Substitutions in a minibinder against a xylose isomerase domain-containing protein

The target is a xylose isomerase domain-containing protein from Bacillales.

Target sequence: MSYLSVSTWSLHRLLGPLRWTQWDAETGTHVTLEQEQPEVLSLLELPREAAGRGYAALEVCHFHFPATDPAYLGRLREAFAAAGISFDTLLLDYGDLTSGDERRRAADVEFIRRWIGYASLAGAKQIRVVAGEAQPDDEEALRLSAGTLASLAAYASEHGVRVVTENFKPLTSTADSCLKLRSLAGEQVGFITDFGNFKSPAKYEELAAAIPGSVSVHAKANYDENGFPDEEEYLRCLEQVRAAGYNGAVVLIYDGPGDMWEGLERIRKIVEPYL

Starting binder: MPKTALEQFAEMYKRFANSIDDPFLRDFFRDFFGDVDPEDALAFLEGMSDSELYDRLKKAYDKLKKYIQENSRYDNRQEKQEILFLLSKAIERL

Structure prediction before any mutation:
């Protein structure tokens, strides 16, 4: 019932340039900031490679897309289909639905709508939209973001794509704010729980609260300088997944040093008994 | 009224001044601002002459760019690219 997935962030030093999205307030537009990384493996080659390593699904960060034209997106859909691996989530790693700048908020919504279209063409089942950068106790920001996420979810549904959000960035950095946002946004907006994005001493209670009802779990450990996970901490996170009766994708996220495939194998061995 | 690049840079100091998660950015901002209270960061920036501000921003830009290039094997956090962008925009205005 649970199945093994991997995020392209786990391979970000192998998949070519990181194409970050940035708001340029002076021009009132988004720009792409390109950060060099070697392309050992193209995004189009990745589905076959992941399937060959035993992964059932991928989550793909938007900054790994080298192009977004329909022909390219169609080739990406075909690459997933040929490999027999699911494109579960397009991770849209940009947006602030709570920005105090109304021009930016509107532009970010339009940017997200375009990426919903790209997700649909590429065959992604869902798109992760960042809830916002306002503080987690900002009740007005929670209501604003939830309403916007619900509106985006309705739009995405017309394209056969589910909108999800995540305990990622300040607005959804606590279990309390995650649960408030989820209640306000409604069931049409799914949720991803990431182990590494709750950082307080109450982390495990926060995971226990957030994991029920999640559609994907990001199994990210804390890695030392040699790329080894803090195993005790990681197992405690995984126990929250088991205790919740979670069934779904367990997405490996390795972002430690060294060879990224080797890092992924180290954490895969820890996660496999929980699948 | 959009925030200027300097305002956004000052906000990044507030964010990273005491960071446990990113010791490089903590130290980077402490080197830039010294003992300036994060709440006074924008006033500190606006109080410099254009010549002094330009020199400080350029040195910070070069340092961050070098760090990104030299550490691409293990530290690819987006915030470093965002700060580099803000520095470049602030420099352009001078």
């Amino acid at each position: 019932m649970s199945y093994l997935s991997v995020s392209t962030w786990s391979l970000h030093r192998l998949l070519g340039p990181l194409r970050w999205t940035q708001w340029d307030a002076e021009t009132g537009t988004h720009v792409t900031l390109e950060q060099e990384q070697p392309e050992v493996l193209s995004l189009l080659e990745l589905p076959r490679e992941a399937a060959g390593r035993g992964y059932a699904a991928l989550e793909v960060c938007h900054f790994h897309f080298p192009a977004t034209d329909p022909a390219y997106l169609g080739r990406l859909r075909e690459a997933f289909a040929a490999a027999g691996i699911s494109f579960d989530t397009l991770l849209l790693d940009y947006g602030d639905l709570t920005s105090g700048d109304e021009r930016r908020r509107a532009a970010d919504v339009e940017f997200i709508r375009r990426w919903i279209g790209y997700a649909s063409l590429a065959g992604a089942k869902q798109i992760r939209v960042v809830a916002g950068e306002a503080q987690p106790d900002d009740e007005e920001a929670l209501r604003l973001s939830a309403g916007t996420l619900a509106s985006l979810a309705a739009y995405a549904s017309e394209h056969g794509v589910r909108v999800v959000t995540e305990n990622f960035k300040p607005l959804t950095s606590t279990a309390d704010s995650c649960l408030k946002l989820r209640s306000l946004a409604g069931e049409q907006v799914g949720f991803i729980t990431d182990f590494g994005n709750f950082k307080s001493p109450a982390k495990y209670e926060e995971l226990a609260a957030a994991i029920p009802g999640s559609v994907s779990v990001h199994a990210k450990a804390n890695y030392d300088e040699n790329g080894f996970p803090d195993e005790e901490e990681y197992l405690r996170c995984l126990e929250q997944v088991r205790a919740a009766g979670y069934n779904g994708a367990v997405v490996l996220i390795y972002d430690g040093p060294g060879d990224m495939w080797e890092g992924l194998e180290r954490i895969r061995k820890i996660v496999e008994p929980y699948l | 009224m959009p925030k200027t690049a300097l305002e956004q840079f000052a906000e990044m100091y507030k964010r990273f001044a005491n960071s446990i998660d990113d010791p490089f950015l903590r130290d980077f901002f402490r080197d830039f601002f010294g003992d300036v209270d994060p709440e006074d960061a924008l006033a500190f920036l606006e109080g410099m002459s254009d010549s002094e501000l330009y020199d400080r921003l350029k040195k910070a830009y070069d340092k961050l760019k070098k760090y990104i290039q030299e550490n691409s094997r293990y530290d690819n956090r987006q915030e470093k690219q965002e700060i580099l962008f803000l520095l470049s925009k602030a420099i352009e205005r001078l």

All structures and effects on binding described here are computed predictions, not measurements.

Trial 1. The starting binder is the first template, the best design so far. Adding p.Asp21Leu, p.Arg73Glu and p.Gln78Glu is strongly disfavored by the calculation. In the template's loops, Asp21 forms a salt bridge with target Lys199 and the Arg73 backbone hydrogen-bonds to target Arg13, while Gln78 in helix 5 rests on target Trp20. Every substitution alters charge, but the variant cannot be placed reliably, and none can be singled out.

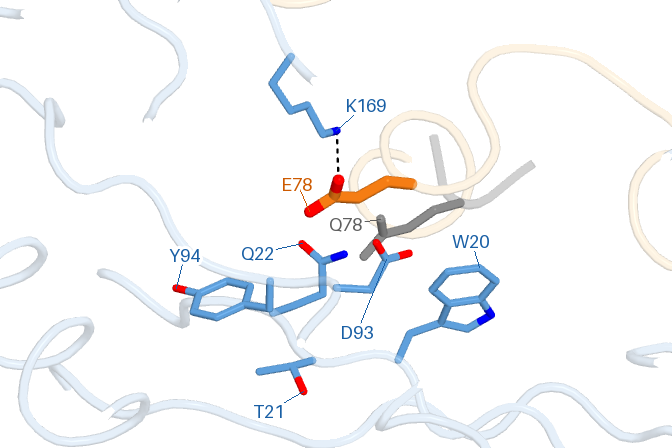
The site of p.Gln78Glu near target Trp20 and Lys169, with the old side chain gray, the new one orange and target residues blue. Dashes in these pictures mark polar contacts in a single prediction; the text counts only contacts that most of the models share.

Trial 2. With p.Tyr74Gln, p.Asn76Leu and p.Lys89Gly, the modelled interaction gets much weaker. The template's loop residue Tyr74 leans on target Pro257, Asn76 hydrogen-bonds to target His12, Gln35 and Gln37, and Lys89 pairs with target Asp24 and Glu26. A leucine side chain cannot hydrogen-bond, and glycine removes a charge and may loosen helix 5. These explanations remain inferences, since no dependable binding geometry emerges.

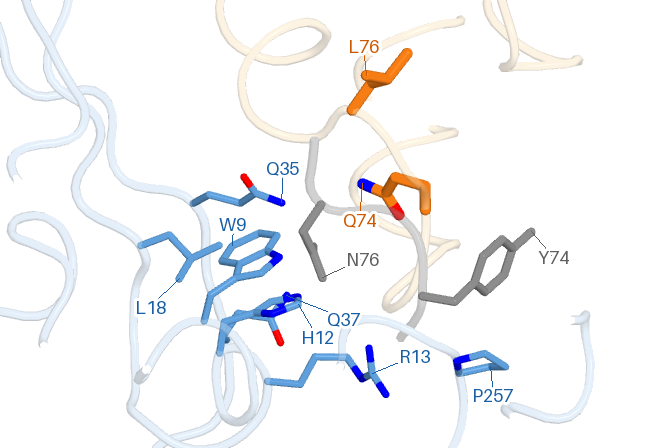
Substitutions p.Asn76Leu and p.Tyr74Gln, laid onto the template's pose near target His12, Gln35, Gln37 and Pro257.

Trial 3. The helix 5 combination p.Gln78Val, p.Gln81Leu and p.Lys89Tyr is heavily disfavored by the calculation. Both template glutamines lie against target Trp20, and binder Gln81 also meets target Gln35. The variant's placement is uncertain. As in trial 2, removing the lysine opposite target Asp24 and Glu26 may contribute, though neither trial isolates it.

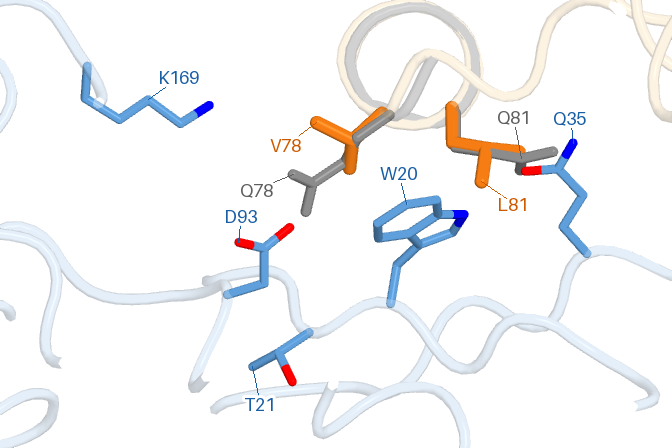
Substitutions p.Gln81Leu and p.Gln78Val, laid onto the template's pose near target Trp20 and Gln35.

Trial 4. Introducing p.Ile68Arg in helix 4 weakens the modelled interaction. Isoleucine has no persistent target contact, whereas arginine lies against target Gln35 and hydrogen-bonds to it. Binder Gln81 meanwhile trades its packing against target Gln35 for Leu33. The new bond may therefore come at the expense of an existing arrangement.

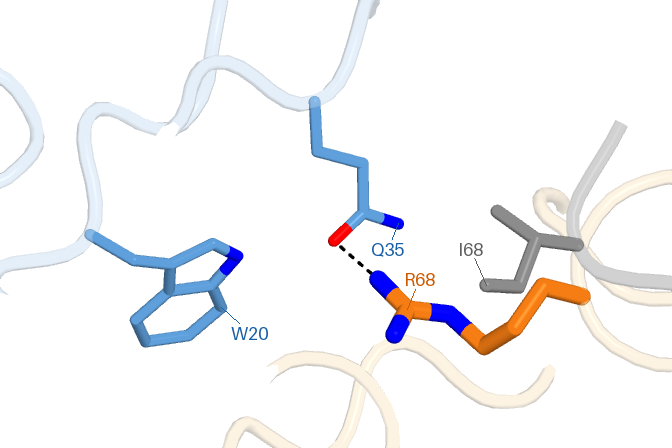
The site of p.Ile68Arg, with target Trp20 and Gln35.

Trial 5. Together, p.Pro2Ala, p.Arg15Lys and p.Arg73Lys leave the modelled interaction essentially unchanged, and the template stays. Binder residue 2 still grazes target Ala25 and Asp101, and residue 15 in helix 1 still holds a positive charge near target Lys169. Binder Lys73 keeps the hydrogen bond to target Arg13, as expected for a bond made through the backbone.

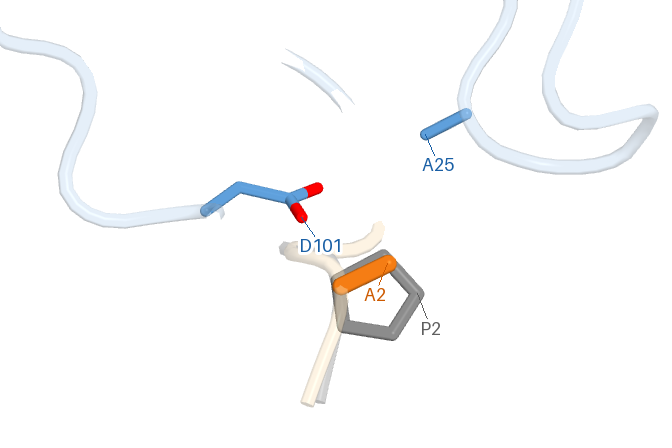
The site of p.Pro2Ala, with target Ala25 and Asp101.

Trial 6. The loop substitution p.Ser72Val is favored by the calculation, and the variant becomes the template. Serine's backbone hydrogen bond to target Gln37 gives way to valine packing against target Arg13 and Pro257, and the binder shifts. Binder Arg15 leaves target Lys169 for a salt bridge with Glu133, binder Arg73 bonds to the backbone of target Tyr223, and binder Arg77 meets target Trp9. Binder Asn76 loses contact with target His12. The branched side chain appears to support a position with better charge pairing.

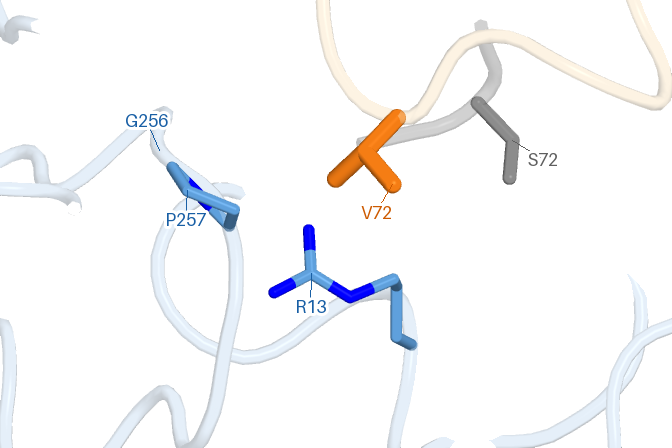
Substitution p.Ser72Val near target Arg13, Gly256 and Pro257, with the old binder laid onto the new pose.

Trial 7. On its own, p.Pro2Ala makes no appreciable difference to the calculation and is not retained. Proline skims target Ala25 and Glu26, and alanine adds only a glancing approach to target Arg103, suggesting that this terminal position contributes little.

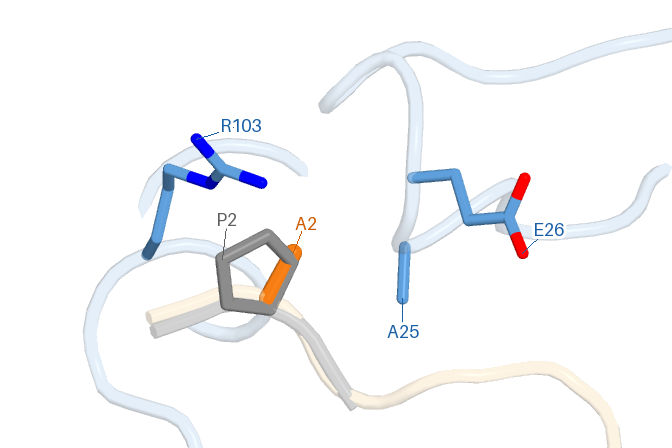
The site of p.Pro2Ala, with target Ala25, Glu26 and Arg103.

Trial 8. With p.Phe85Leu in helix 5, the modelled interaction gets weaker. The phenyl ring spans target Gln22, Asp24, Val31 and Leu33, of which leucine keeps only Leu33. The binder's Gln78 backbone gains a hydrogen bond to target Gln22, but its Arg73 loses the bond to target Tyr223. This strand surface apparently needs breadth as well as hydrophobicity.

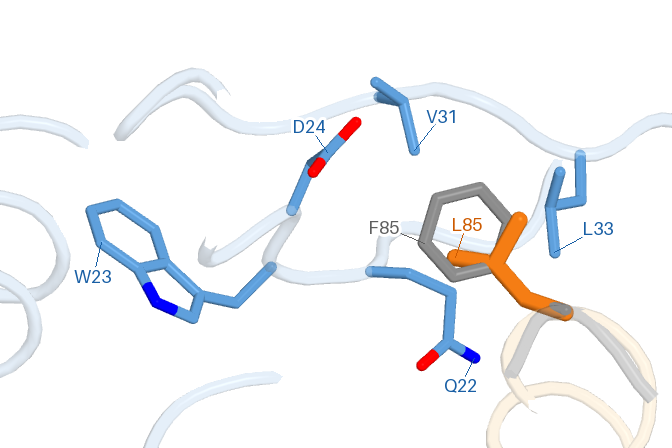
The site of p.Phe85Leu, with target Gln22, Asp24, Val31 and Leu33.

Trial 9. The loop substitution p.Arg73Tyr is neither favored nor disfavored by the calculation, so arginine stays. Its hydrogen bond to the backbone of target Tyr223 is exchanged for tyrosine packing against target Asp255 and Gly256, apparently an even trade.

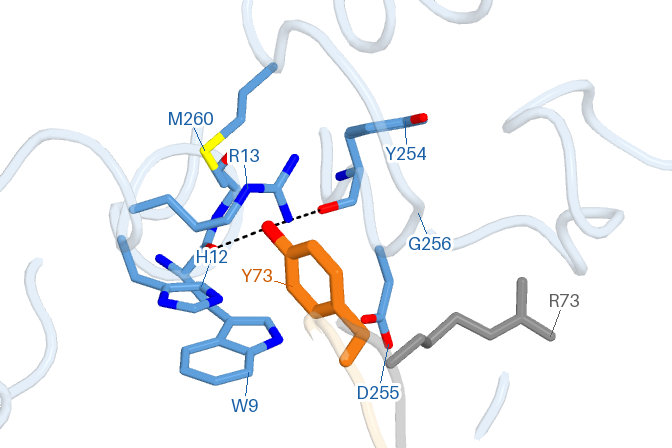
The site of p.Arg73Tyr, with target Asp255 and Gly256 among the surrounding residues.

Trial 10. The substitution p.Val72Ala is disfavored by the calculation. Where valine sits against target Arg13 and Pro257, alanine only brushes target Arg13 and Gln37. The binder shifts, recovering the starting contacts of its Tyr74 and Asn76 with target Pro257 and His12, but losing those with target Glu133, Tyr223 and Trp9. This near reversal of trial 6 suggests that valine's benefit comes from its bulk, beyond simply removing serine's hydroxyl.

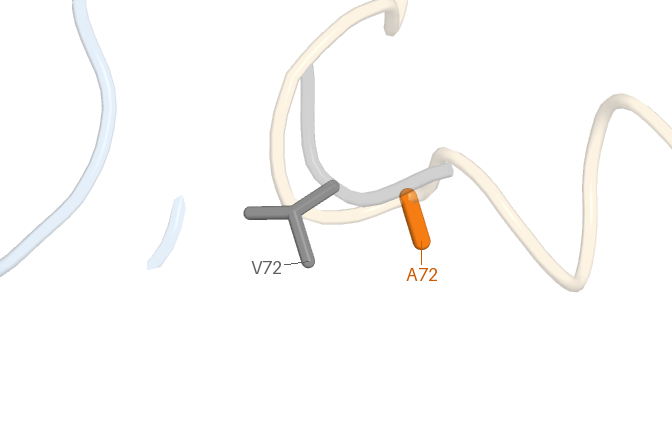
Substitution p.Val72Ala, with the old binder laid onto the new pose and no target residue near enough to draw.

Trial 11. Combining p.Gln8His, p.Glu82Ala and p.Arg93His makes the modelled interaction far weaker. Binder residue 8 in helix 1 remains marginal beside target Ala25. In helix 5, Ala82 gives up most of glutamate's contact with target Gln22, and His93 offers target Glu26 a hydrogen bond in place of a salt bridge. Binder Lys89 also loses its bridge to target Asp24, and binder Arg15 approaches the like charge of target Lys169. Poorer charge pairing is a plausible cause, though no single substitution is isolated.

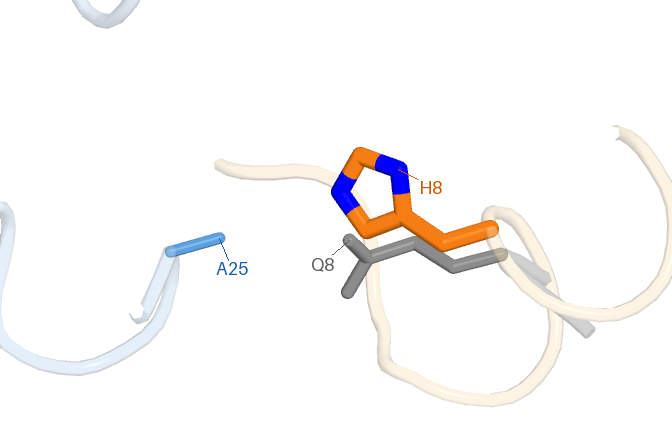
The site of p.Gln8His, with target Ala25.

Trial 12. After p.Asp21Tyr, the modelled interaction is about the same, and the template is kept. In this template the loop aspartate only grazes target Lys199, and tyrosine finds no lasting partner, so there seems little to lose or gain.

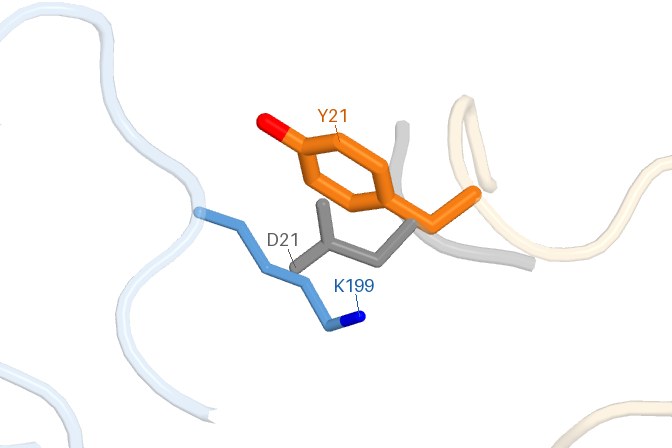
The site of p.Asp21Tyr, with target Lys199.

Trial 13. The helix 5 substitution p.Arg93Lys is neutral in the calculation and is not carried forward. Lysine preserves the salt bridge to target Glu26, suggesting that positive charge matters more here than arginine's particular shape.

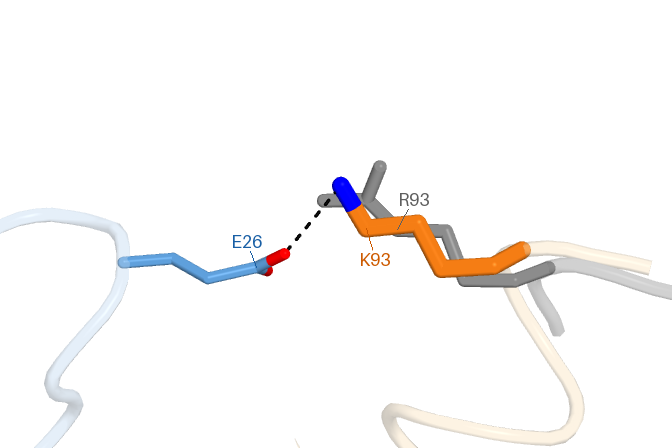
The site of p.Arg93Lys, with target Glu26.

Trial 14. With p.Val72Thr, p.Arg73Ser and p.Tyr74Glu, the modelled interaction gets stronger, and all three enter the template. Binder Thr72 keeps valine's branched shape, rests against target Arg13 and Gly256, and hydrogen-bonds to the backbone of target Asp255 and Gly256, while its own backbone bonds to target Trp9. Binder Ser73 gives up the bond to target Tyr223. Whereas binder Tyr74 scarcely reaches target Gln35, Glu74 lies against target Trp9, forms a salt bridge with target Lys220 and bonds through its backbone to target Asp255, despite the nearby negative charge of target Asp194. Binder Asp75 now pairs with target Lys199, and binder Arg77 meets target Phe63 and pairs with target Asp93, although binder Glu82 draws away from target Gln22. The loop seems better matched to this polar surface, but the credit belongs to the set.

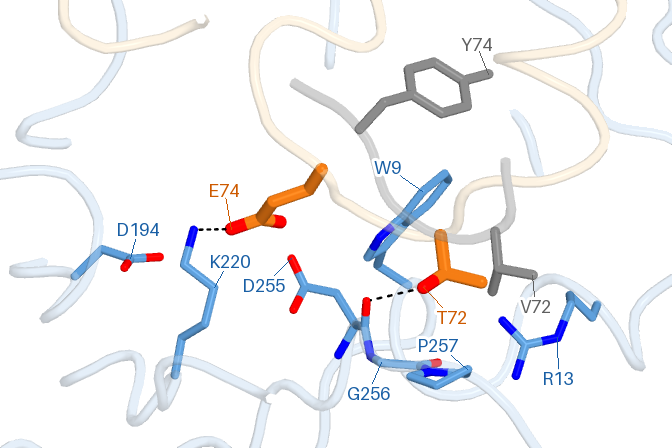
The sites of p.Val72Thr and p.Tyr74Glu, with target Trp9, Arg13, Asp194, Lys220, Asp255 and Gly256.

Trial 15. In helix 5, p.Gln81Val, p.Glu82Asn and p.Arg93Met are together strongly disfavored by the calculation. Binder Val81 still touches target Trp20 but lacks glutamine's hydrogen bond to target Gln35. Binder residue 82 stays peripheral, and Met93 forfeits the salt bridge to target Glu26. New contacts with target Glu26, Glu36 and Leu33 apparently cannot offset these losses and others, including the bridge from binder Arg15 to target Glu133.

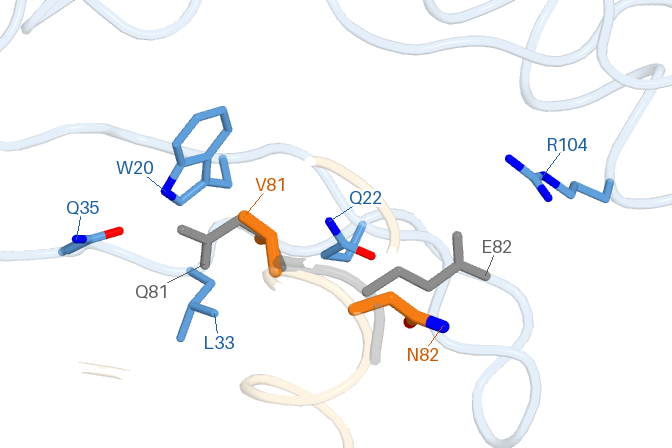
The sites of p.Gln81Val and p.Glu82Asn, with target Trp20, Gln22 and Gln35.

Trial 16. The set p.Ile68Leu, p.Glu74Asp and p.Phe85Met greatly weakens the modelled interaction. No trustworthy placement results, leaving only the old contacts as a guide. Binder Ile68 hardly reaches target Gln35. The shorter aspartate might fall short of target Lys220, and methionine lacks the flat ring that covers target Val31 and its neighbors.

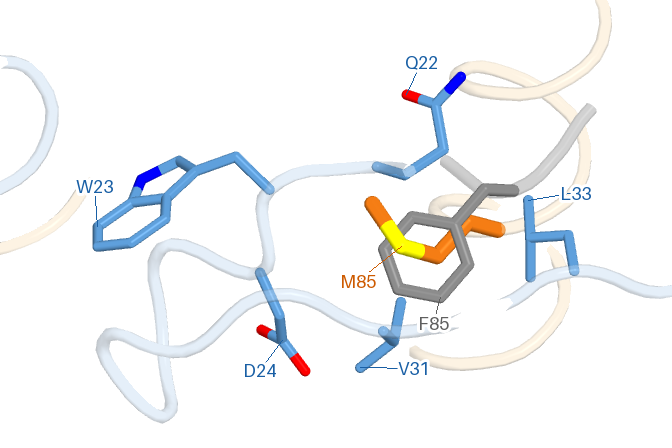
The site of p.Phe85Met, with target Gln22, Asp24, Val31 and Leu33.

Trial 17. At the binder's amino terminus, p.Met1Ser leaves the modelled interaction much as it was and is not adopted. Neither residue engages the target consistently. Binder Thr72 loses its hydrogen bond to target Gly256, a change the local contacts do not explain.

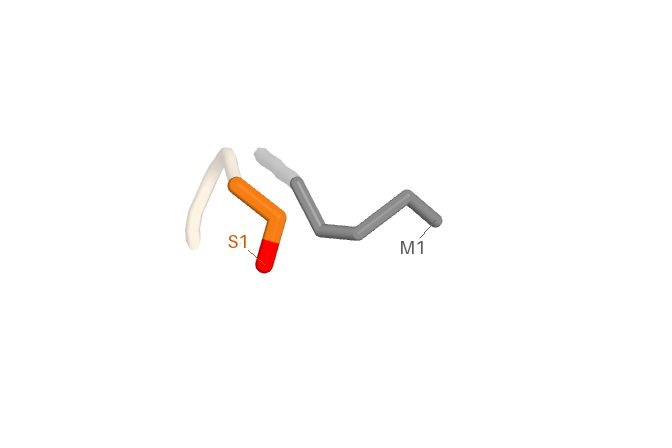
The site of p.Met1Ser, with no target residue near enough to draw.

The best design comes from trial 14 and is strongly favored over the start by the calculation. It carries p.Ser72Thr, reached by way of valine, with p.Arg73Ser and p.Tyr74Glu.

Final binder: MPKTALEQFAEMYKRFANSIDDPFLRDFFRDFFGDVDPEDALAFLEGMSDSELYDRLKKAYDKLKKYIQENTSEDNRQEKQEILFLLSKAIERL

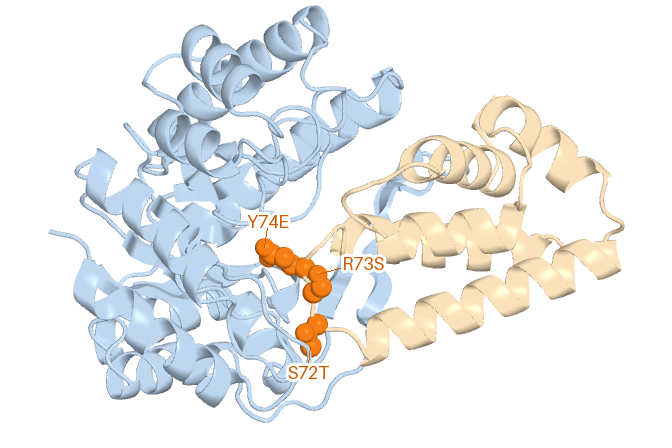
The final complex, with the target pale blue, the binder pale orange and side chains that differ from the start as orange spheres.

For this target, the predictions favor an interface carried by binder helix 5 and the loop before it. Position 72 appears to need a branched side chain against target Arg13: valine outperforms serine and alanine, and threonine adds hydrogen bonds. The favored loop combines that threonine with Ser73 and with Glu74 facing target Lys220, while binder Asp75, Arg77 and Arg15 pair with target Lys199, Asp93 and Glu133, respectively.

Along helix 5, the predictions favor a broad aromatic ring at position 85 and arginine or lysine at 93, opposite target Glu26. They also support keeping binder Gln81 against target Trp20 and Gln35, and binder Lys89 against target Asp24 and Glu26, although that evidence comes from combined substitutions. They disfavor shrinking binder residues 72 or 85, placing arginine at 68, and stripping several polar side chains from the interface together. The single substitutions tried at binder positions 1, 2, 21 and 73 make little predicted difference.